# Substitutions in a minibinder for a SagB/ThcOx family dehydrogenase

A tryptophan sits in a loop of the target, a SagB/ThcOx family dehydrogenase from Gammaproteobacteria. Beside it lies a largely hydrophobic surface of strands and helices, where a 93-residue minibinder rests its first helix. All structures and binding changes here are computed, and none has been confirmed by measurement.

Target sequence: YLSDIGYLEIQGASLFSSPDPGSVRRPYPSGGALYPIEVFLCRLSENTENWQAGTNVYHYLPLSQALEPVATCNTQSLYRSLSGGDSERLGKPHFALVYCIIFEKALFKYRYRGYRMALMETGSMYQNAVLVADQIGLKNRVWAGYTDSYVAKTMNLDQRTVAPLIVQFFGDVNDDKCLQ

Starting binder: SNSFFALLEIFLQFLMSSDDDDDKEDKEFERIVKLIVLYARNNSPEDAKRLVIRYLKKMSRERKERLLRVLSSIMSPDDEAYQQVFQVISDSL

Modelled complex:
Amino acid sequence: YLSDIGYLEIQGASLFSSPDPGSVRRPYPSGGALYPIEVFLCRLSENTENWQAGTNVYHYLPLSQALEPVATCNTQSLYRSLSGGDSERLGKPHFALVYCIIFEKALFKYRYRGYRMALMETGSMYQNAVLVADQIGLKNRVWAGYTDSYVAKTMNLDQRTVAPLIVQFFGDVNDDKCLQ
Amino acid sequence: SNSFFALLEIFLQFLMSSDDDDDKEDKEFERIVKLIVLYARNNSPEDAKRLVIRYLKKMSRERKERLLRVLSSIMSPDDEAYQQVFQVISDSL
Repeated sequence: YLSDIGYLEIQGASLFSSPDPGSVRRPYPSGGALYPIEVFLCRLSENTENWQAGTNVYHYLPLSQALEPVATCNTQSLYRSLSGGDSERLGKPHFALVYCIIFEKALFKYRYRGYRMALMETGSMYQNAVLVADQIGLKNRVWAGYTDSYVAKTMNLDQRTVAPLIVQFFGDVNDDKCLQ
Repeated sequence: SNSFFALLEIFLQFLMSSDDDDDKEDKEFERIVKLIVLYARNNSPEDAKRLVIRYLKKMSRERKERLLRVLSSIMSPDDEAYQQVFQVISDSL
């Protein structure tokens, strides 16, 4: 119980870089008892003007069932970082999920076994996202062709504590710019 | 199963916040309806109702009415999840 309380403080306090004006920084509630994977949503549609101006990166908070603003950046710059510059293969996705491991959470209780468990959980999570996308008529693509440090910088994440493991893009199937 | 429902919530929040995409025909609303029904099928009736109402608070009356029309066009009236979702949206008008 005490380790769980300390675990929440470590996780919440260390997810984000020093904030710019407009960034949100707060302790992150536990994303699950033993699972060190955090999910971020990145809005990539150029038609985001009705959202808070400029906010493109959100952190999913499962306990409060909410998206928390994390970073504000140009949509094209965000897409470039997530795609590794390969927009020809990805086309015009509407949004992306970024699955991030929190190193201290993964290693604190279970060390390298915790890392393996986190990778397996990530695989399960994005496969569930595939199933949802299929049922609602969204095309999706799992993607690893990015540079970790570039993505983390763009999303205002502290690379010492968190790393992107995989990106999953979603978009309208009618924009078939294909995934050959 | 908890990760599956978390993903449904993420997709719902994303789609519900895309107001500037109203130019997109009924496709976006069809996706929203399908997600709502998926959630209703995979949760207790009370949990599903609570979540659906939470997202309806963000919608104008016009968008709620459009959701009802789309829901009616794609779902069988005999479907329990359809009926539950239809009632919840109608009550929120």

Each trial modifies the working design, the best so far, and is compared with it.

## Ser3 to Tyr

Binder Ser3, in the first helix, hydrogen-bonds to target Asn128. Is tyrosine predicted to be better, worse or a tie?

Result: Better, and Tyr3 is carried forward. It packs against target Leu34, Val39, Tyr99 and Met125 and hydrogen-bonds to Tyr99. The ring probably fills space that serine cannot reach.

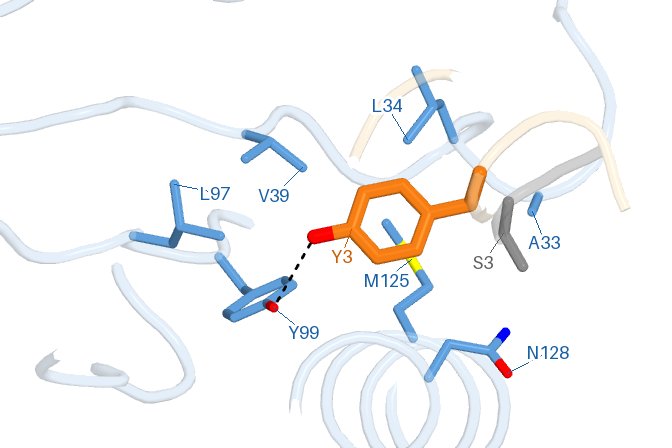
Ser3 to Tyr near target Tyr99 and Met125, with the old side chain gray, the new one orange and target residues blue. Here and below, any dashes link polar atoms that lie close in one sampled model; the text goes by what most predictions agree on, which may be fewer bonds.

## Tyr3 to Phe

This substitution removes the hydroxyl that binder Tyr3 offers target Tyr99. Should we expect binding to hold or change?

Result: A predicted change for the worse, so Tyr3 stays. Phenylalanine still meets target Val39, Tyr99 and Met125, but the hydrogen bond and Leu34 contact disappear and the binder shifts. The hydroxyl likely helps position the ring.

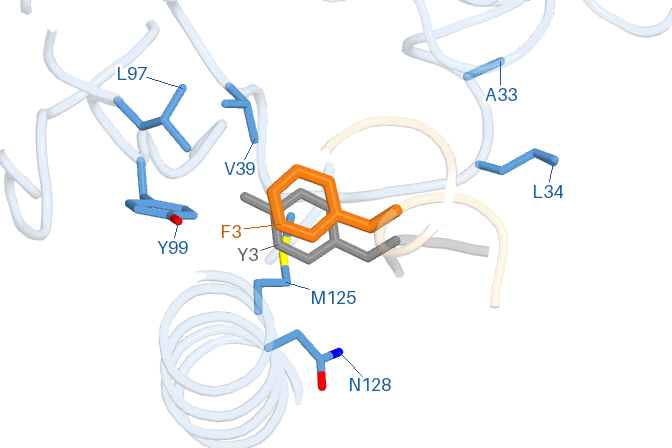
Tyr3 to Phe near target Val39, Tyr99 and Met125.

## Tyr3 to Lys, Ser18 to Thr

Binder Tyr3 occupies its mostly nonpolar pocket, while Ser18 only grazes target Asn50. Is this pair favourable or unfavourable in the model?

Result: Strongly unfavourable, with no reliable placement of the binder. Burying a charge in the pocket is a plausible cause, though Thr18 may contribute.

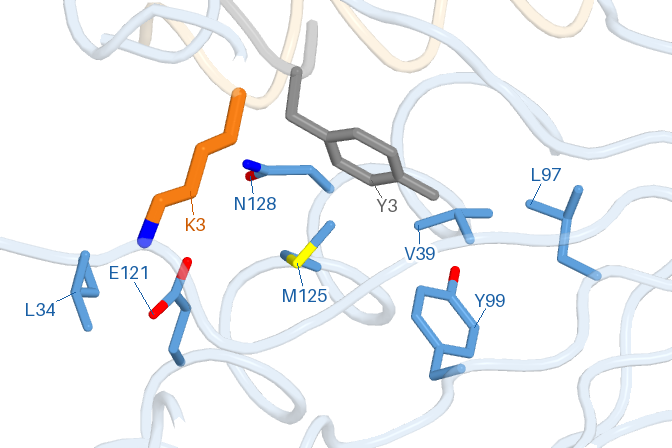
Tyr3 to Lys near target Tyr99, Glu121 and Met125.

## Tyr3 to Leu, Met16 to His, Ser17 to Val

Besides Tyr3 in its pocket, this trial alters binder Met16 and Ser17, whose backbones hydrogen-bond to target Asn50. Ser17 also packs against and hydrogen-bonds to target Trp51. Is the prediction better, worse or a tie?

Result: Worse. The binder sits differently, with Leu3 against target Tyr60 and Ala129, and neither His16 nor Val17 keeps a steady contact. Disturbing both ends of the helix may let it slip.

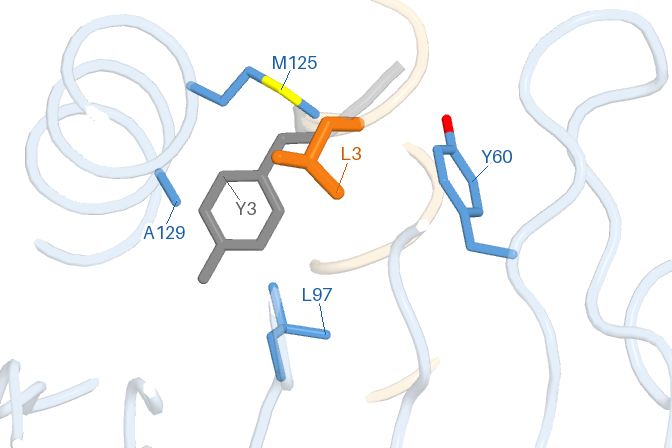
Tyr3 to Leu near target Tyr60 and Ala129, with the old binder laid onto the new pose.

## Ile10 to Met, Phe11 to Gln

Mid-helix, binder Ile10 rests on target Tyr60, and Phe11 nestles among target Phe95, Val132, Ala133 and Phe170. Should we expect binding to survive unchanged?

Result: No, it is predicted to be far worse, with no trustworthy pose. A polar amide probably suits this oily pocket poorly, but Met10's share is unknown.

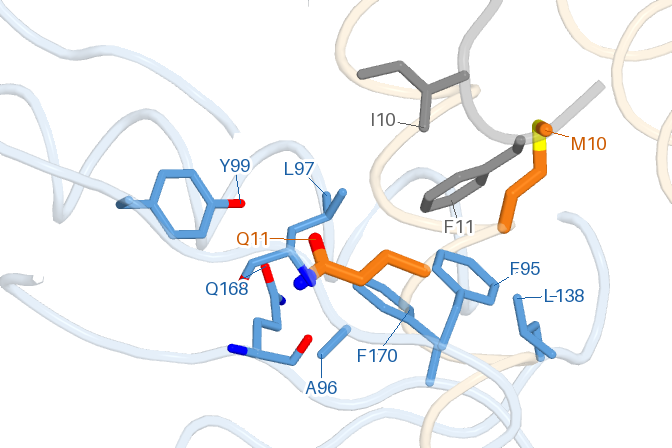
Phe11 to Gln and Ile10 to Met near target Phe95 and Phe170, with the variant laid onto the earlier pose.

## Ser17 to Leu

Binder Ser17 touches the target loop at Asn50 and Trp51. Does the model find leucine favourable or unfavourable?

Result: Unfavourable, so Ser17 stays. Leucine merely brushes target Asn47, apparently giving up serine's hydrogen bonds without useful packing in return.

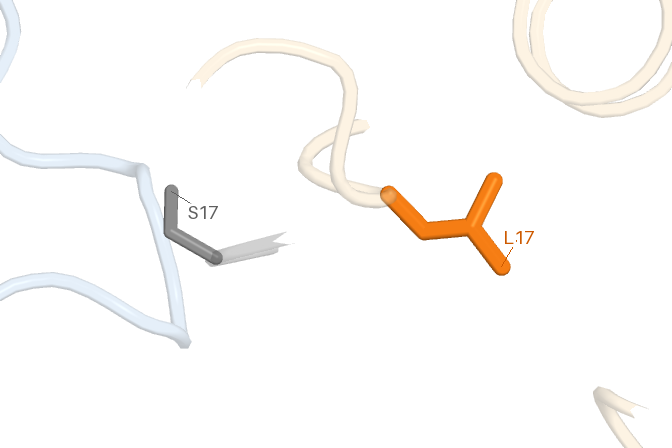
Ser17 to Leu, with the old binder laid onto the new pose and no target residue close enough to draw.

## Ala6 to Gly, Arg31 to Tyr, Leu38 to Val

Binder Ala6 lies against target Tyr60. In the binder's second helix, Arg31 hydrogen-bonds to the target's Gly137 backbone and touches Leu138, while Leu38 contacts target Val132 and Gln135. Better, worse or a tie in the prediction?

Result: Far worse. Tyr31 finds target Ile136 and Asp172, but Gly6 makes little contact, Val38 loses Val132, and the shifted binder pulls Tyr3 from target Tyr99. Reduced packing and glycine's weak helix preference could both matter.

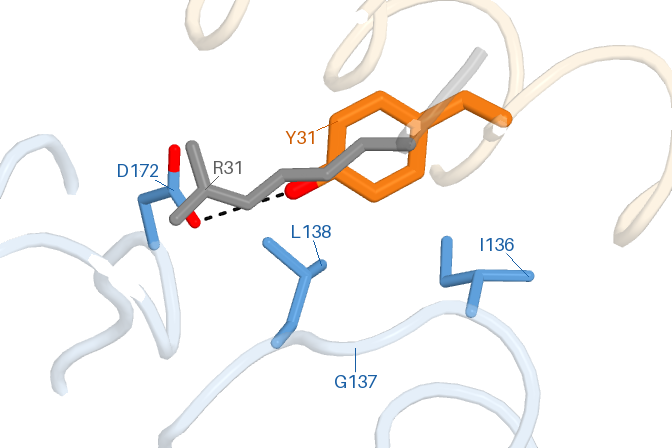
Arg31 to Tyr near target Ile136, Gly137 and Asp172.

## Ala6 to Glu, Asp19 to Val

Binder Ala6 packs against target Tyr60, and Asp19, in a binder loop, lies near target Glu49. Should we expect binding to stay the same or change?

Result: A predicted change for the better, and both substitutions are kept. Glu6 only skims target Tyr60 and Pro62, and Val19 has no steady partner. Relief of repulsion between Asp19 and Glu49 may explain the gain, though neither substitution is isolated. Binder Tyr3 also trades its hydrogen bond from target Tyr99 to Glu121.

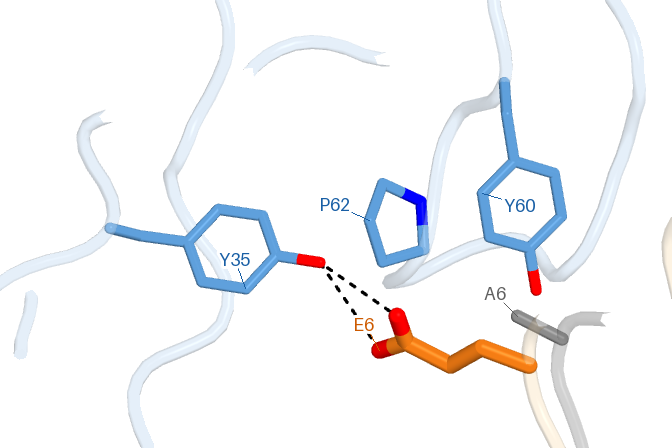
Ala6 to Glu near target Tyr60 and Pro62.

## Glu9 to Arg

Binder Glu9, in the first helix, leans on target Gln65. Is reversing its charge predicted to be favourable or unfavourable?

Result: Strongly unfavourable in this working design, and no dependable pose emerges. The lone contact with a neutral glutamine does not explain so large a drop.

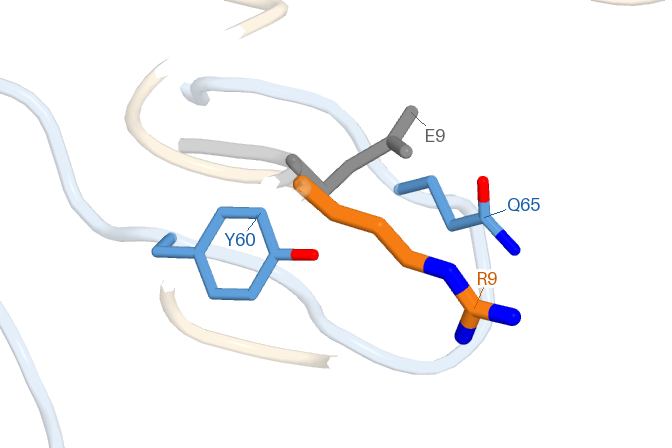
Glu9 to Arg near target Tyr60 and Gln65.

## Leu7 to Met, Phe11 to Trp

Binder Leu7 touches target Ala129, one helical turn from Phe11 in its hydrophobic pocket. Is the pair computed to be better, worse or a tie?

Result: Far worse, with the binder's position uncertain. Tryptophan may be too bulky for the pocket, although Met7 cannot be ruled out.

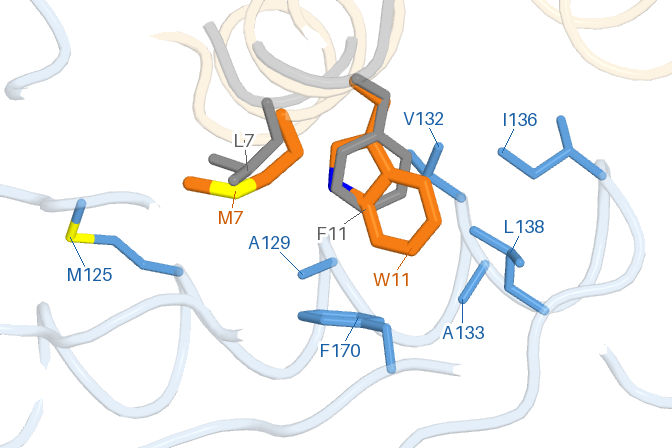
Phe11 to Trp and Leu7 to Met near target Ala129, Val132 and Phe170.

## Arg31 to Glu, Arg54 to His

Binder Arg31 hydrogen-bonds to the target backbone at Ile136 and Gly137. Arg54, in the binder's third helix, hydrogen-bonds to target Gln65. Should we expect binding to remain intact?

Result: No, the prediction is far worse and offers no convincing pose. Glutamate cannot donate hydrogen bonds to backbone carbonyls, and histidine has less reach than arginine, so either could be responsible.

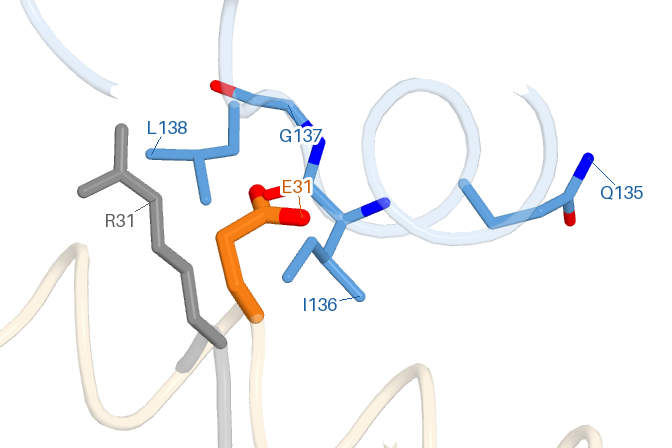
Arg31 to Glu near target Ile136 and Gly137, with the variant laid onto the earlier pose.

## Glu6 to Lys, Leu38 to Lys

Binder Glu6 lightly touches target Tyr60 and Pro62, and Leu38 packs against target Gln135. Are the lysines favourable or unfavourable in the model?

Result: Strongly unfavourable, without a reliable docked arrangement. Added positive charge or lost leucine packing might be the cause, but these sparse contacts cannot settle it.

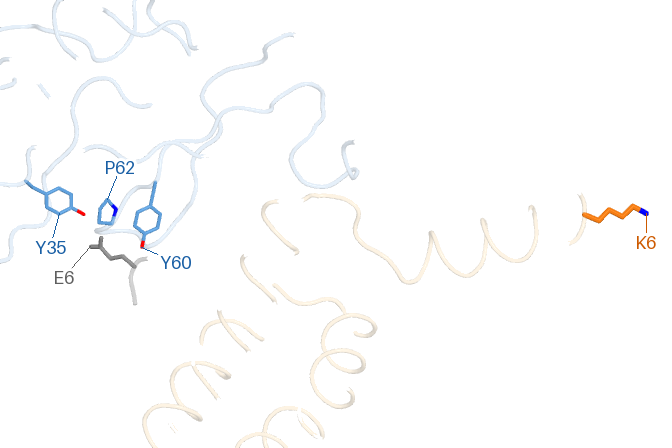
Glu6 to Lys near target Tyr60 and Pro62, with the variant laid onto the earlier pose.

## Leu7 to Ala, Phe14 to Val

Binder Leu7 meets target Ala129, and Phe14 spans target Leu41, Arg43, Trp51 and Phe95. Are smaller side chains predicted to be better, worse or a tie?

Result: Better, and both join the working design. Ala7 keeps its contact, Val14 loses only Arg43, and binder Tyr3 regains its hydrogen bond to target Tyr99. Together, the smaller residues may let the helix seat more comfortably.

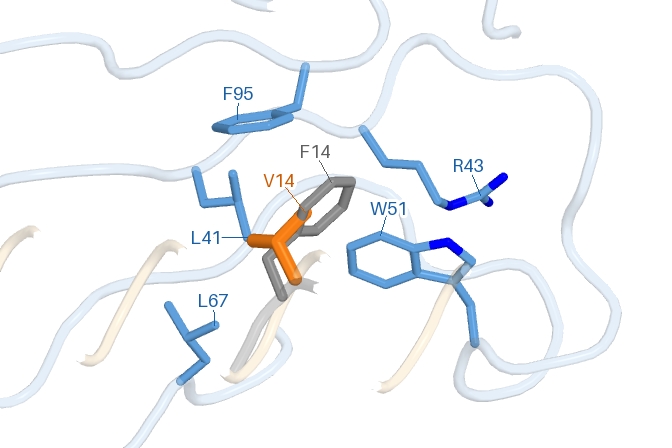
Phe14 to Val near target Leu41, Trp51 and Phe95.

## Glu6 to Thr, Gln13 to Ile

Binder Glu6 now packs against target Tyr60, while Gln13 hydrogen-bonds to the target's Gln65 backbone and touches Leu67. Should we expect binding to hold or change?

Result: A large predicted change for the worse, leaving no credible pose. Isoleucine's side chain cannot make that hydrogen bond, and two new beta-branched residues may also weaken the helix.

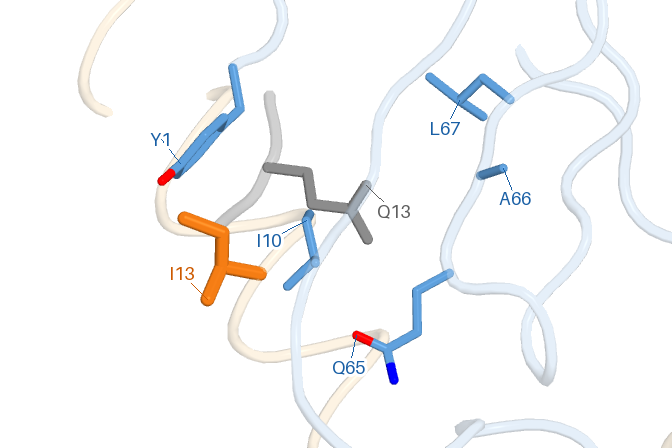
Gln13 to Ile near target Gln65, Ala66 and Leu67.

## Glu9 to Arg, Ser17 to Phe, Asp47 to Ser

Binder Glu9 now hydrogen-bonds to target Tyr60 and Gln65, Ser17 has only faint contact with target Asn50 and Trp51, and Asp47, in the third helix, has no steady partner. Is this trio predicted to be favourable or unfavourable?

Result: Favourable, and all three are kept. Phe17 packs against target Asn50 and Trp51, and its backbone hydrogen-bonds to Thr48 and Asn50. Arg9 hydrogen-bonds to target Gln65, binder Glu6 takes over the bond to Tyr60, and Ser47 has no lasting contact.

A flat ring may suit this loop better than leucine or valine, though no substitution earns sole credit. Arg9 fared badly on its own earlier, so its effect seems to depend on the surrounding sequence.

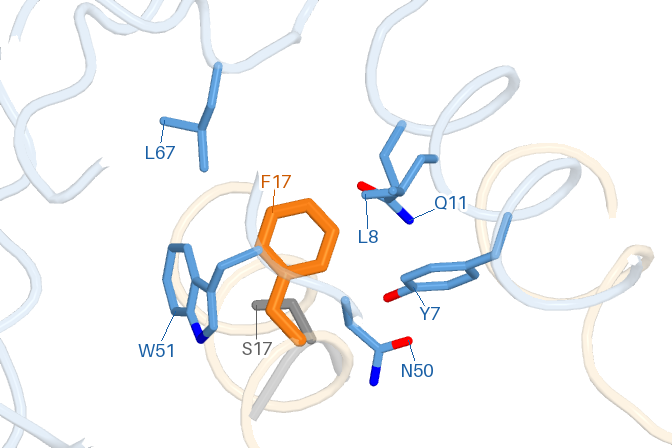
Ser17 to Phe near target Asn50 and Trp51, with the old binder laid onto the new pose.

## The final design

That last variant is the best overall, with a confidently modelled interface and far better predicted binding than the start. It carries Tyr3, Glu6, Ala7, Arg9, Val14, Phe17, Val19 and Ser47.

Final binder: SNYFFEALRIFLQVLMFSVDDDDKEDKEFERIVKLIVLYARNNSPESAKRLVIRYLKKMSRERKERLLRVLSSIMSPDDEAYQQVFQVISDSL

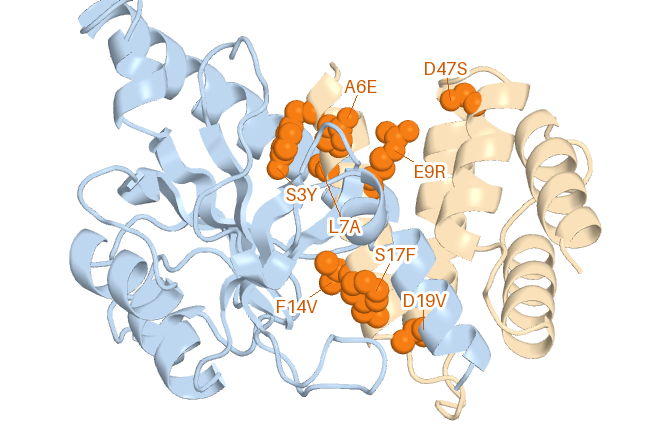
The final complex, target pale blue and binder pale orange, with side chains that differ from the start as orange spheres.

## What this target wants

The predictions favor a first helix anchored by aromatic residues. Binder position 3 has the clearest evidence, preferring tyrosine, whose ring and hydroxyl both engage the pocket around target Tyr99. Phe11 sits between target Phe95 and Phe170, and Phe17 meets Trp51, though both are judged only from combined substitutions. Between these anchors, small hydrophobic side chains suffice at 7 and 14, with Ile10 on target Tyr60.

Along the edges, the predictions favor hydrogen bonds: binder Glu6 to target Tyr60, and Gln13, Arg31 and Arg54 to the target backbone. They disfavor leucine at 17 and phenylalanine at 3. More tentatively, they argue against lysine at 3, a polar or larger residue at 11, replacing Leu38, and an acid near target Glu49. Arginine at 9 is favored only alongside other changes.